# Fitting a minibinder to the loops of a phage ABA sandwich domain

The surface this binder covers is mostly loops, with a mix of aromatic and positively charged side chains and a few contributions from nearby helices. It belongs to a phage ABA sandwich domain-containing protein from Alicyclobacillus macrosporangiidus. The binder is an 85-residue minibinder that meets it with two helices and their neighboring loops.

Target sequence: MAGVEGEGTVKRWSEMTPRERDALVAEQVFGWTGCWANPHGLAAFGVPPGKTSRRGIGYYTTDISTAWQIIEHVKSKGFYIDVLSYADGYVAVTHDGQEPLNLDGTAPTASEAICIAALKAVGVNVE

Starting binder: NSEDPGSKELSDEMLARIQAGLDILVKAGLQEVAEALDRYATSVYAIGQLVPGAPTAEELKESIRRLVTNPADREQLVRLVEAMQ

In silico complex, binder last:
Amino acid sequence: MAGVEGEGTVKRWSEMTPRERDALVAEQVFGWTGCWANPHGLAAFGVPPGKTSRRGIGYYTTDISTAWQIIEHVKSKGFYIDVLSYADGYVAVTHDGQEPLNLDGTAPTASEAICIAALKAVGVNVE
Amino acid sequence: NSEDPGSKELSDEMLARIQAGLDILVKAGLQEVAEALDRYATSVYAIGQLVPGAPTAEELKESIRRLVTNPADREQLVRLVEAMQ
Repeated sequence: MAGVEGEGTVKRWSEMTPRERDALVAEQVFGWTGCWANPHGLAAFGVPPGKTSRRGIGYYTTDISTAWQIIEHVKSKGFYIDVLSYADGYVAVTHDGQEPLNLDGTAPTASEAICIAALKAVGVNVE
Repeated sequence: NSEDPGSKELSDEMLARIQAGLDILVKAGLQEVAEALDRYATSVYAIGQLVPGAPTAEELKESIRRLVTNPADREQLVRLVEAMQ
């Protein structure tokens, strides 16, 4: 959970702090539970699959080396992310090895683009 | 093969202390120190990997001592870092 819950509503990606976004990635992409982010966006913790205690959530949206773990994780599930660079940003596109999935992540940084694409690939609305 | 040797469990008490420390730093306008505290705490409670850009405990305590002007807050923050070591 990215720190905001409402019955039938989810906080929009644009309204999230970077650490709230990181918590959403941990929860939705990596299967962490009990995920929490500080309302000021300065801490994020959750329980990894198979563990019983809270651990720190990685900086998926701001650190490219951490975001790369997303690519490897979804690849193991049959989803592939290609990162395209442009003068003013990045586009992460998804495909299943056969067809494009049309679940693009577009952002000023590669880390954020990767996160958006991965979230879309697991069915999360990131608008 | 080992689950997570040397990693610390994050108690509810410690989580509350980290949140309080971050609030102090944000209210004092020390955003960079707050981000450093976040990265440090994340690295202490990480599962099996380093957190890029995390300071050492000594680097973080030095920043707190230099930049936090309120003596009670400074002491609270230094002790928080030490409690996570």

Every structure and binding outcome here is a model's prediction, and none is measured. Each step alters the current lead, initially the starting binder, and is compared with it.

## The N-terminal loop and the two contact helices

Step 1 combines E3R and D38W, and the model finds the variant far less likely to bind. In the starting design, the binder's E3 lies against target K51 and hydrogen bonds to it through the backbone. D38, in helix 2, forms a salt bridge with target R19, hydrogen bonds to Y59 and touches L42 and A43. The variant has no reliable placement on the target. Putting arginine beside a lysine and swapping a small acid for a bulky ring could both hurt, and their effects cannot be separated.

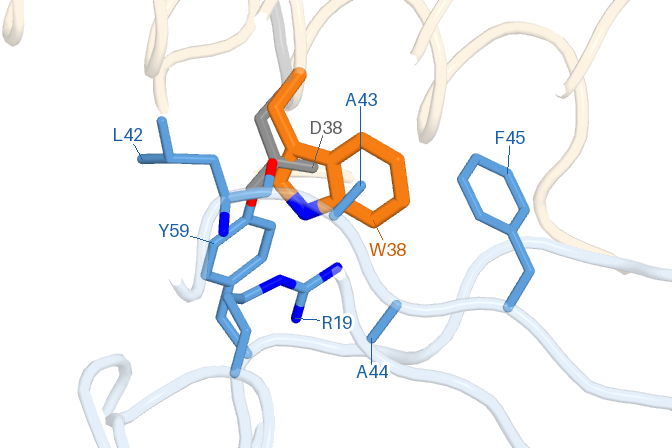
Close-up of D38W laid onto the earlier pose, with the old side chain in gray, the new one in orange and target residues including R19, L42, A43 and Y59 in blue. Here and below, any dashes link polar atoms that lie close in one sampled model; the text goes by what most predictions agree on, which may be fewer bonds.

Step 2, E3N with Y45E, is also much less likely to bind, by the model. The binder's Y45, in helix 2, normally rests against target F45 and makes a backbone hydrogen bond with G56. Glutamate puts a charge where two aromatic rings met, while asparagine removes the negative charge near target K51. Either might explain why no dependable pose emerges.

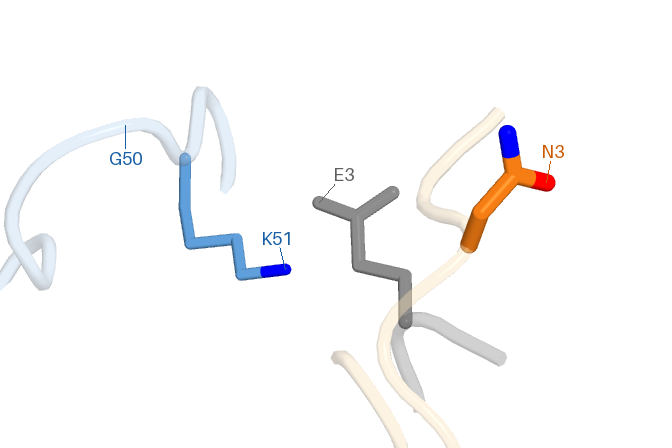
Close-up of E3N with target G50 and K51.

In step 3, L22V and Y45M sharply lower the predicted chance of binding. L22, in the binder's helix 1, had leaned on target L42. Both replacements are hydrophobic, but valine has less reach and methionine has no ring to offer target F45. The pose is again uncertain, which suggests that hydrophobicity alone is not enough at one or both positions.

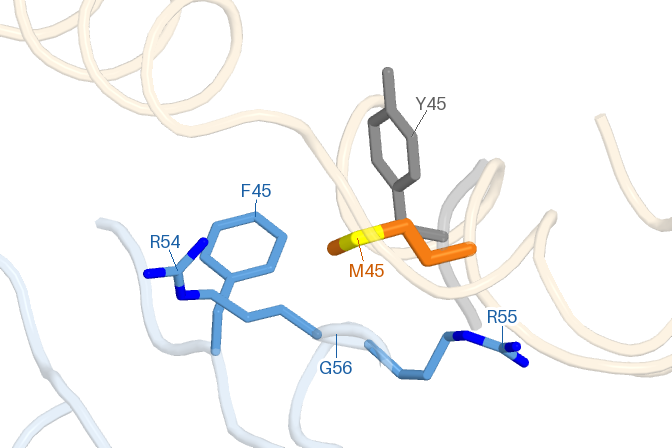
Close-up of Y45M laid onto the earlier pose, with target F45, R54, R55 and G56.

Step 4 brings K8V and L15F, leaving the design about as likely to bind, by the model. Binder position 8, in the N-terminal loop, only grazes target R55 before and after. In helix 1, phenylalanine takes over leucine's contacts with target W36, F45 and R54, so that patch seems able to hold a larger hydrophobic group. Elsewhere, the binder's L22 and Y45 lose their packing against target L42 and F45. The starting design remains the current lead.

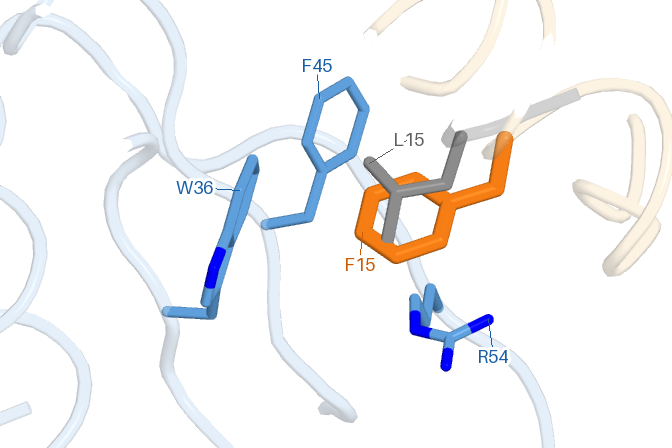
Close-up of L15F with target W36, F45 and R54.

With V26P and Q49R in step 5, binding becomes less likely in the model. The binder's V26 had only brushed target L42, while Q49, in the loop after helix 2, hydrogen bonded to target Q69. The variant cannot be placed with confidence. Proline may distort helix 1 because it lacks a backbone NH, and arginine may fit poorly where glutamine sat.

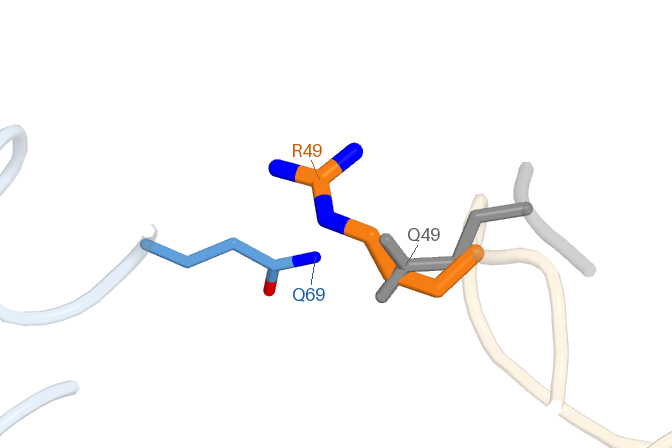
Close-up of Q49R laid onto the earlier pose, with target Q69.

## Around target W36 and R55

Step 6 is Q19S alone, and the result is more likely to bind, by the model. This helix 1 residue touches target W36 as either glutamine or serine, and the binder's E3 stops resting against target K51. Those contacts do not explain the gain, though a shorter side chain may sit more easily beside the tryptophan. This variant becomes the current lead.

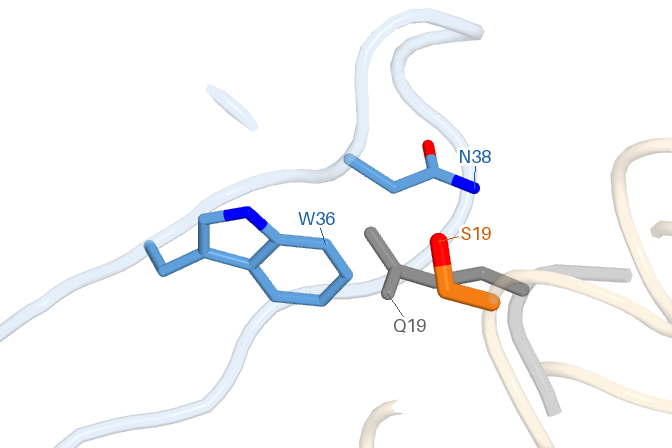
Close-up of Q19S with target W36 and N38.

K8Q, in step 7, makes no real difference to the predicted likelihood of binding. In the current lead, the binder's K8 makes a backbone hydrogen bond to target R55, whereas glutamine hardly reaches that residue. Binder R39 meanwhile gains a backbone hydrogen bond to target Y59. As in step 4, the lysine side chain looks dispensable, but the replacement is not kept.

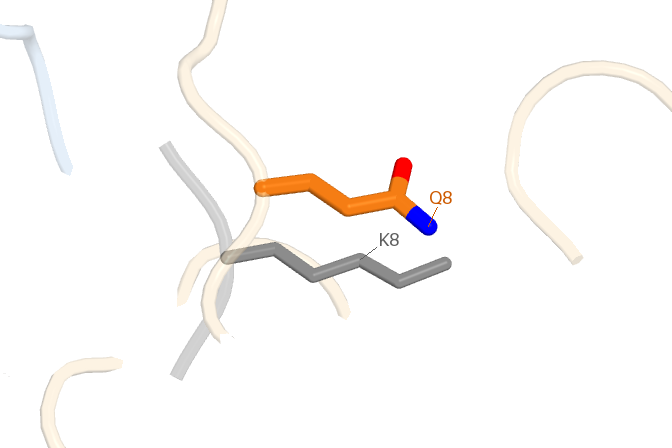
Close-up of K8Q, with no target residue near enough to be drawn.

## The end of helix 2 and the target's aromatic rim

Step 8 introduces I47Y, and the model rates the design far more likely to bind. In the current lead, the binder's isoleucine lies against target W32 and R55. Tyrosine instead settles against target G58 and Y59, hydrogen bonding to the Y59 backbone and to T66. A ring tipped with a hydroxyl can cover a flat surface and reach polar partners as well, which plausibly explains the gain.

The whole pose shifts too. Binder I18 now meets target F45, binder A46 meets G56, and binder T42 hydrogen bonds to Y59. Binder D38 lets go of target A43, and both D38 and T42 lose their polar links to target R19, so those links appear expendable in this arrangement. I47Y joins Q19S in the current lead.

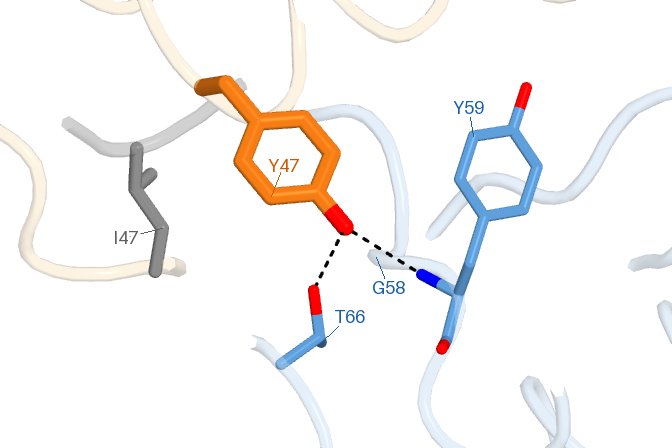
Close-up of I47Y with target G58, Y59 and T66, the old binder laid onto the new pose.

After S2W in step 9, the design is no more or less likely to bind, by the model. Near the binder's N-terminus, serine touches target W32 and P48, while tryptophan touches F30 and W32. The extra aromatic surface seems to buy little on what may be a mobile tail, and S2 stays.

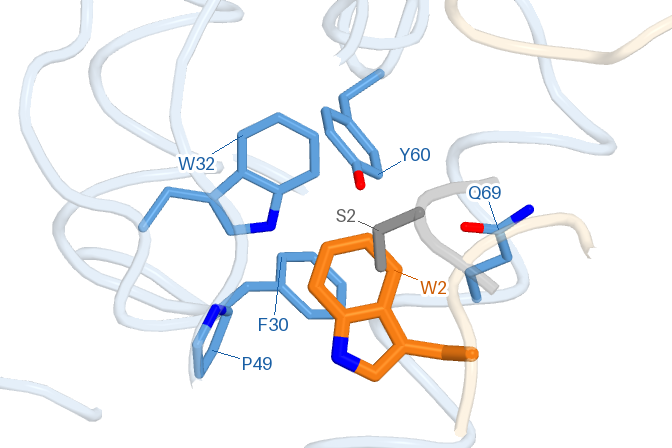
Close-up of S2W with target residues including F30, W32 and Y60, the old binder laid onto the new pose.

Step 10 tries A46D, which the model judges less likely to bind. The binder's alanine fits against target G56 and I57, but aspartate gives up both for a glancing contact with R55. The pose moves, and the N-terminal loop trades contacts, gaining among others a salt bridge from binder E3 to target R55. Binder L10 loses its backbone pairing with target R54, and binder I18 leaves F45. A charged group probably cannot sit as close to the target as alanine's methyl does.

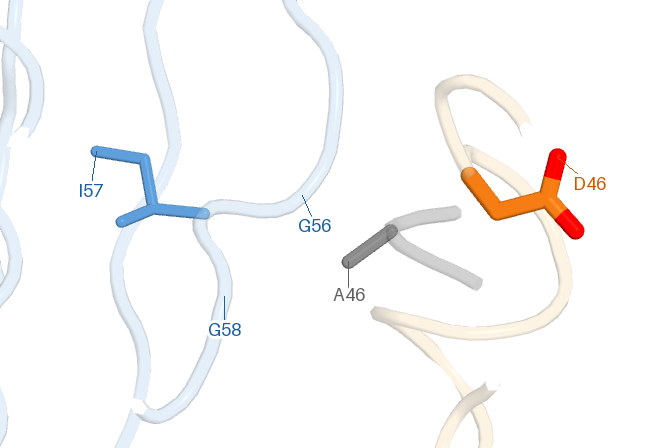
Close-up of A46D with target G56, I57 and G58.

## The start of helix 1 and the loop before it

Step 11 pairs D4N with L15M, and the model considers binding more likely. The binder's D4 has no steady partner in the current lead, and asparagine just skims target Q69. Methionine keeps leucine's contacts with target W36, F45 and R54. Its flexible chain may follow that patch more closely, but the contacts show no clear cause and neither replacement is tested alone. Both are carried forward.

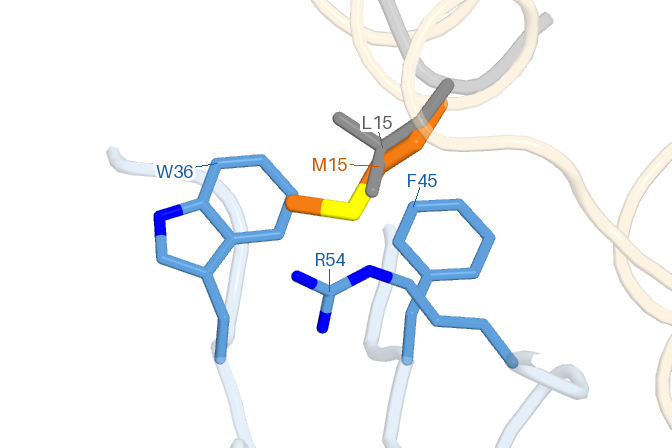
Close-up of L15M with target W36, F45 and R54.

S2E and N4D together, in step 12, leave the modelled chance of binding essentially level. The binder's S2 now touches target F30 and hydrogen bonds to W32, whereas glutamate makes only faint contact with P48, Y60 and Q69. Aspartate at binder position 4 again finds no lasting partner, and binder E9 gains a hydrogen bond to target S53. This hints that N4 matters little, though the accompanying S2E clouds the comparison. The current lead is unchanged.

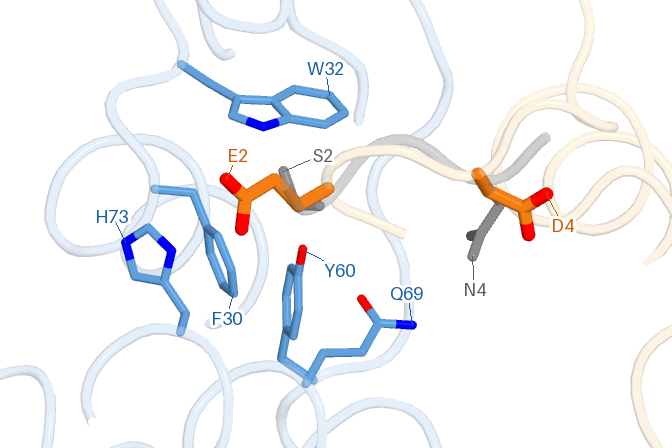
Close-up of S2E and N4D with target residues including F30, W32, Y60 and Q69.

Step 13, D12Y, gives a design roughly as likely to bind as the current lead, by the model. Aspartate in the binder's helix 1 forms a salt bridge with target R54, and tyrosine lies against that arginine instead. Arginine can partner either an acid or an aromatic ring, so one interaction may simply stand in for the other. D12 is retained.

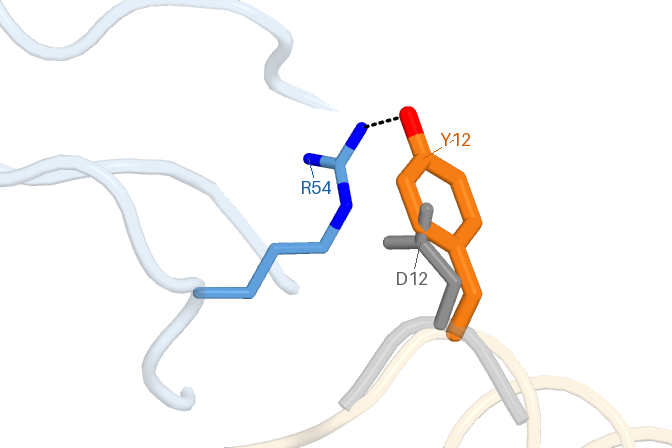
Close-up of D12Y with target R54.

## Along the contact faces of both helices

For S19K in step 14, the prediction is that binding is less likely. By now the binder's S19 hydrogen bonds to target N38, and lysine trades that bond for contact with W36. Binder D23 also loses its hydrogen bond to target H40, although binder Y47 gains packing against T66. With serine favored over both glutamine and lysine, a long side chain may keep this stretch of helix 1 from seating well.

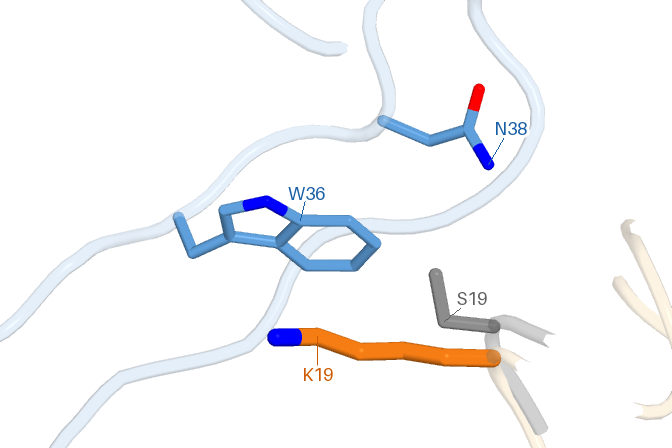
Close-up of S19K with target W36 and N38.

Step 15 makes T42I, and the binder comes out less likely to bind in the model. Its threonine, in helix 2, both touches target Y59 and hydrogen bonds to it. Isoleucine touches Y59 and G56 but has no hydroxyl for the bond, and binder A46 loses contact with target I57. The missing hydroxyl, the added bulk or both could account for the drop.

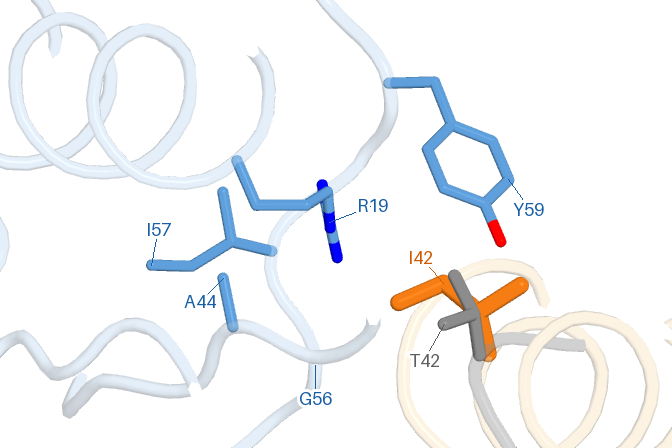
Close-up of T42I with target residues including R19, G56, I57 and Y59.

The model finds step 16, M15F with L22K, far less likely to bind. The binder's M15 had nestled against target W36, F45 and R54, and its L22 against L42, but the variant yields no trustworthy pose. Phenylalanine at position 15 was tolerated in step 4, so a charged lysine facing the target's leucine is the stronger suspect. That earlier design had a different pose, however, so the blame is uncertain.

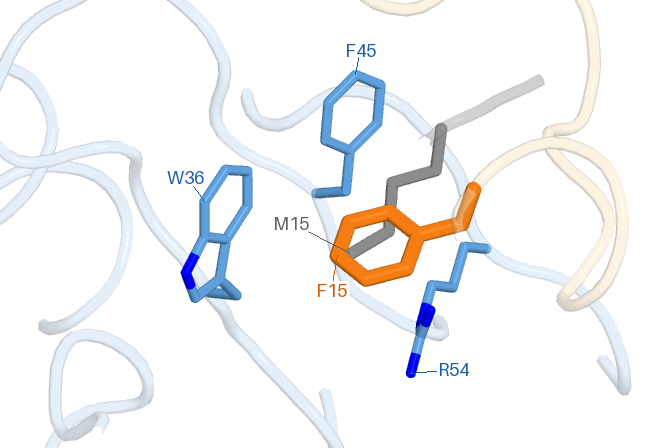
Close-up of M15F with target W36, F45 and R54.

A34Q, in step 17, lowers the modelled likelihood of binding. Alanine in the binder's helix 2 scarcely touches target L42, while glutamine presses against it. More contact does not help here, perhaps because a larger, polar side chain crowds a hydrophobic residue that binder L22 and D38 already flank.

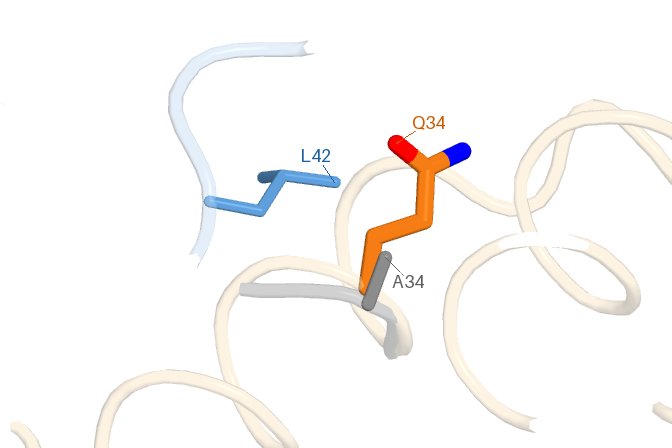
Close-up of A34Q with target L42.

Step 18 tests A46S, and this variant is less likely to bind, by the model. The binder's serine stays against target G56 and adds a hydrogen bond to its backbone, but loses alanine's contact with I57. The new bond may not repay the cost of taking a hydroxyl out of water. Like the aspartate of step 10, this points to a small nonpolar side chain at position 46.

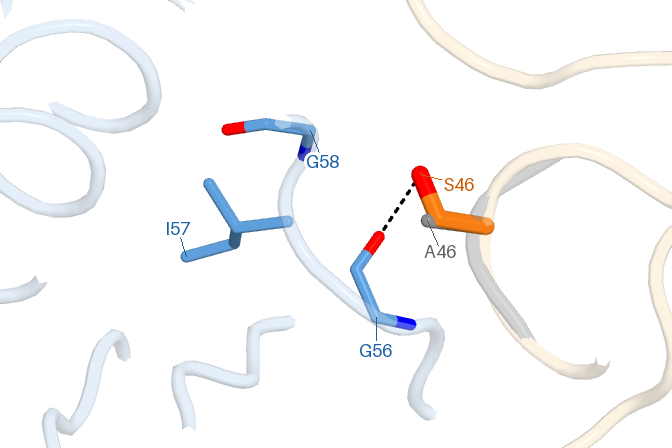
Close-up of A46S with target G56, I57 and G58.

## What the target wants from a binder

The best design overall comes from step 11 and carries D4N, L15M, Q19S and I47Y. It is predicted to be far more likely to bind than the starting design, with a confidently modelled interface.

Final binder: NSENPGSKELSDEMMARISAGLDILVKAGLQEVAEALDRYATSVYAYGQLVPGAPTAEELKESIRRLVTNPADREQLVRLVEAMQ

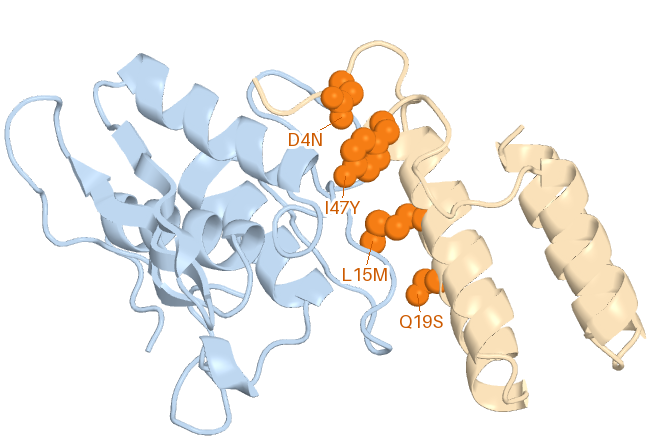
The whole final complex, with the target in pale blue, the binder in pale orange and the side chains that differ from the start as orange spheres.

On helix 2, the predictions favor tyrosine at binder position 47, lying against target G58 and Y59 and hydrogen bonding to T66 and the Y59 backbone. They prefer alanine at position 46 against target G56 and I57, threonine at 42 to bond with Y59, and a small residue at 34 near L42. Binder D38 and Y45 are sensible to keep, although they were only replaced in pairs.

On helix 1, the predictions favor a hydrophobic residue such as methionine at binder position 15, against target W36, F45 and R54, and a short polar serine at 19 near N38. Leucine at 22, facing target L42, also looks worth keeping, again on paired evidence. Binder positions 2, 8 and 12 tolerate the alternatives tried.

The changes to avoid, by these predictions, are polar or charged groups at binder position 46, longer side chains at 19 and 34, and isoleucine at 42. A lysine facing target L42 and a proline in helix 1 are also suspect. An added contact is no guarantee of better predicted binding, especially when it displaces one that already fits.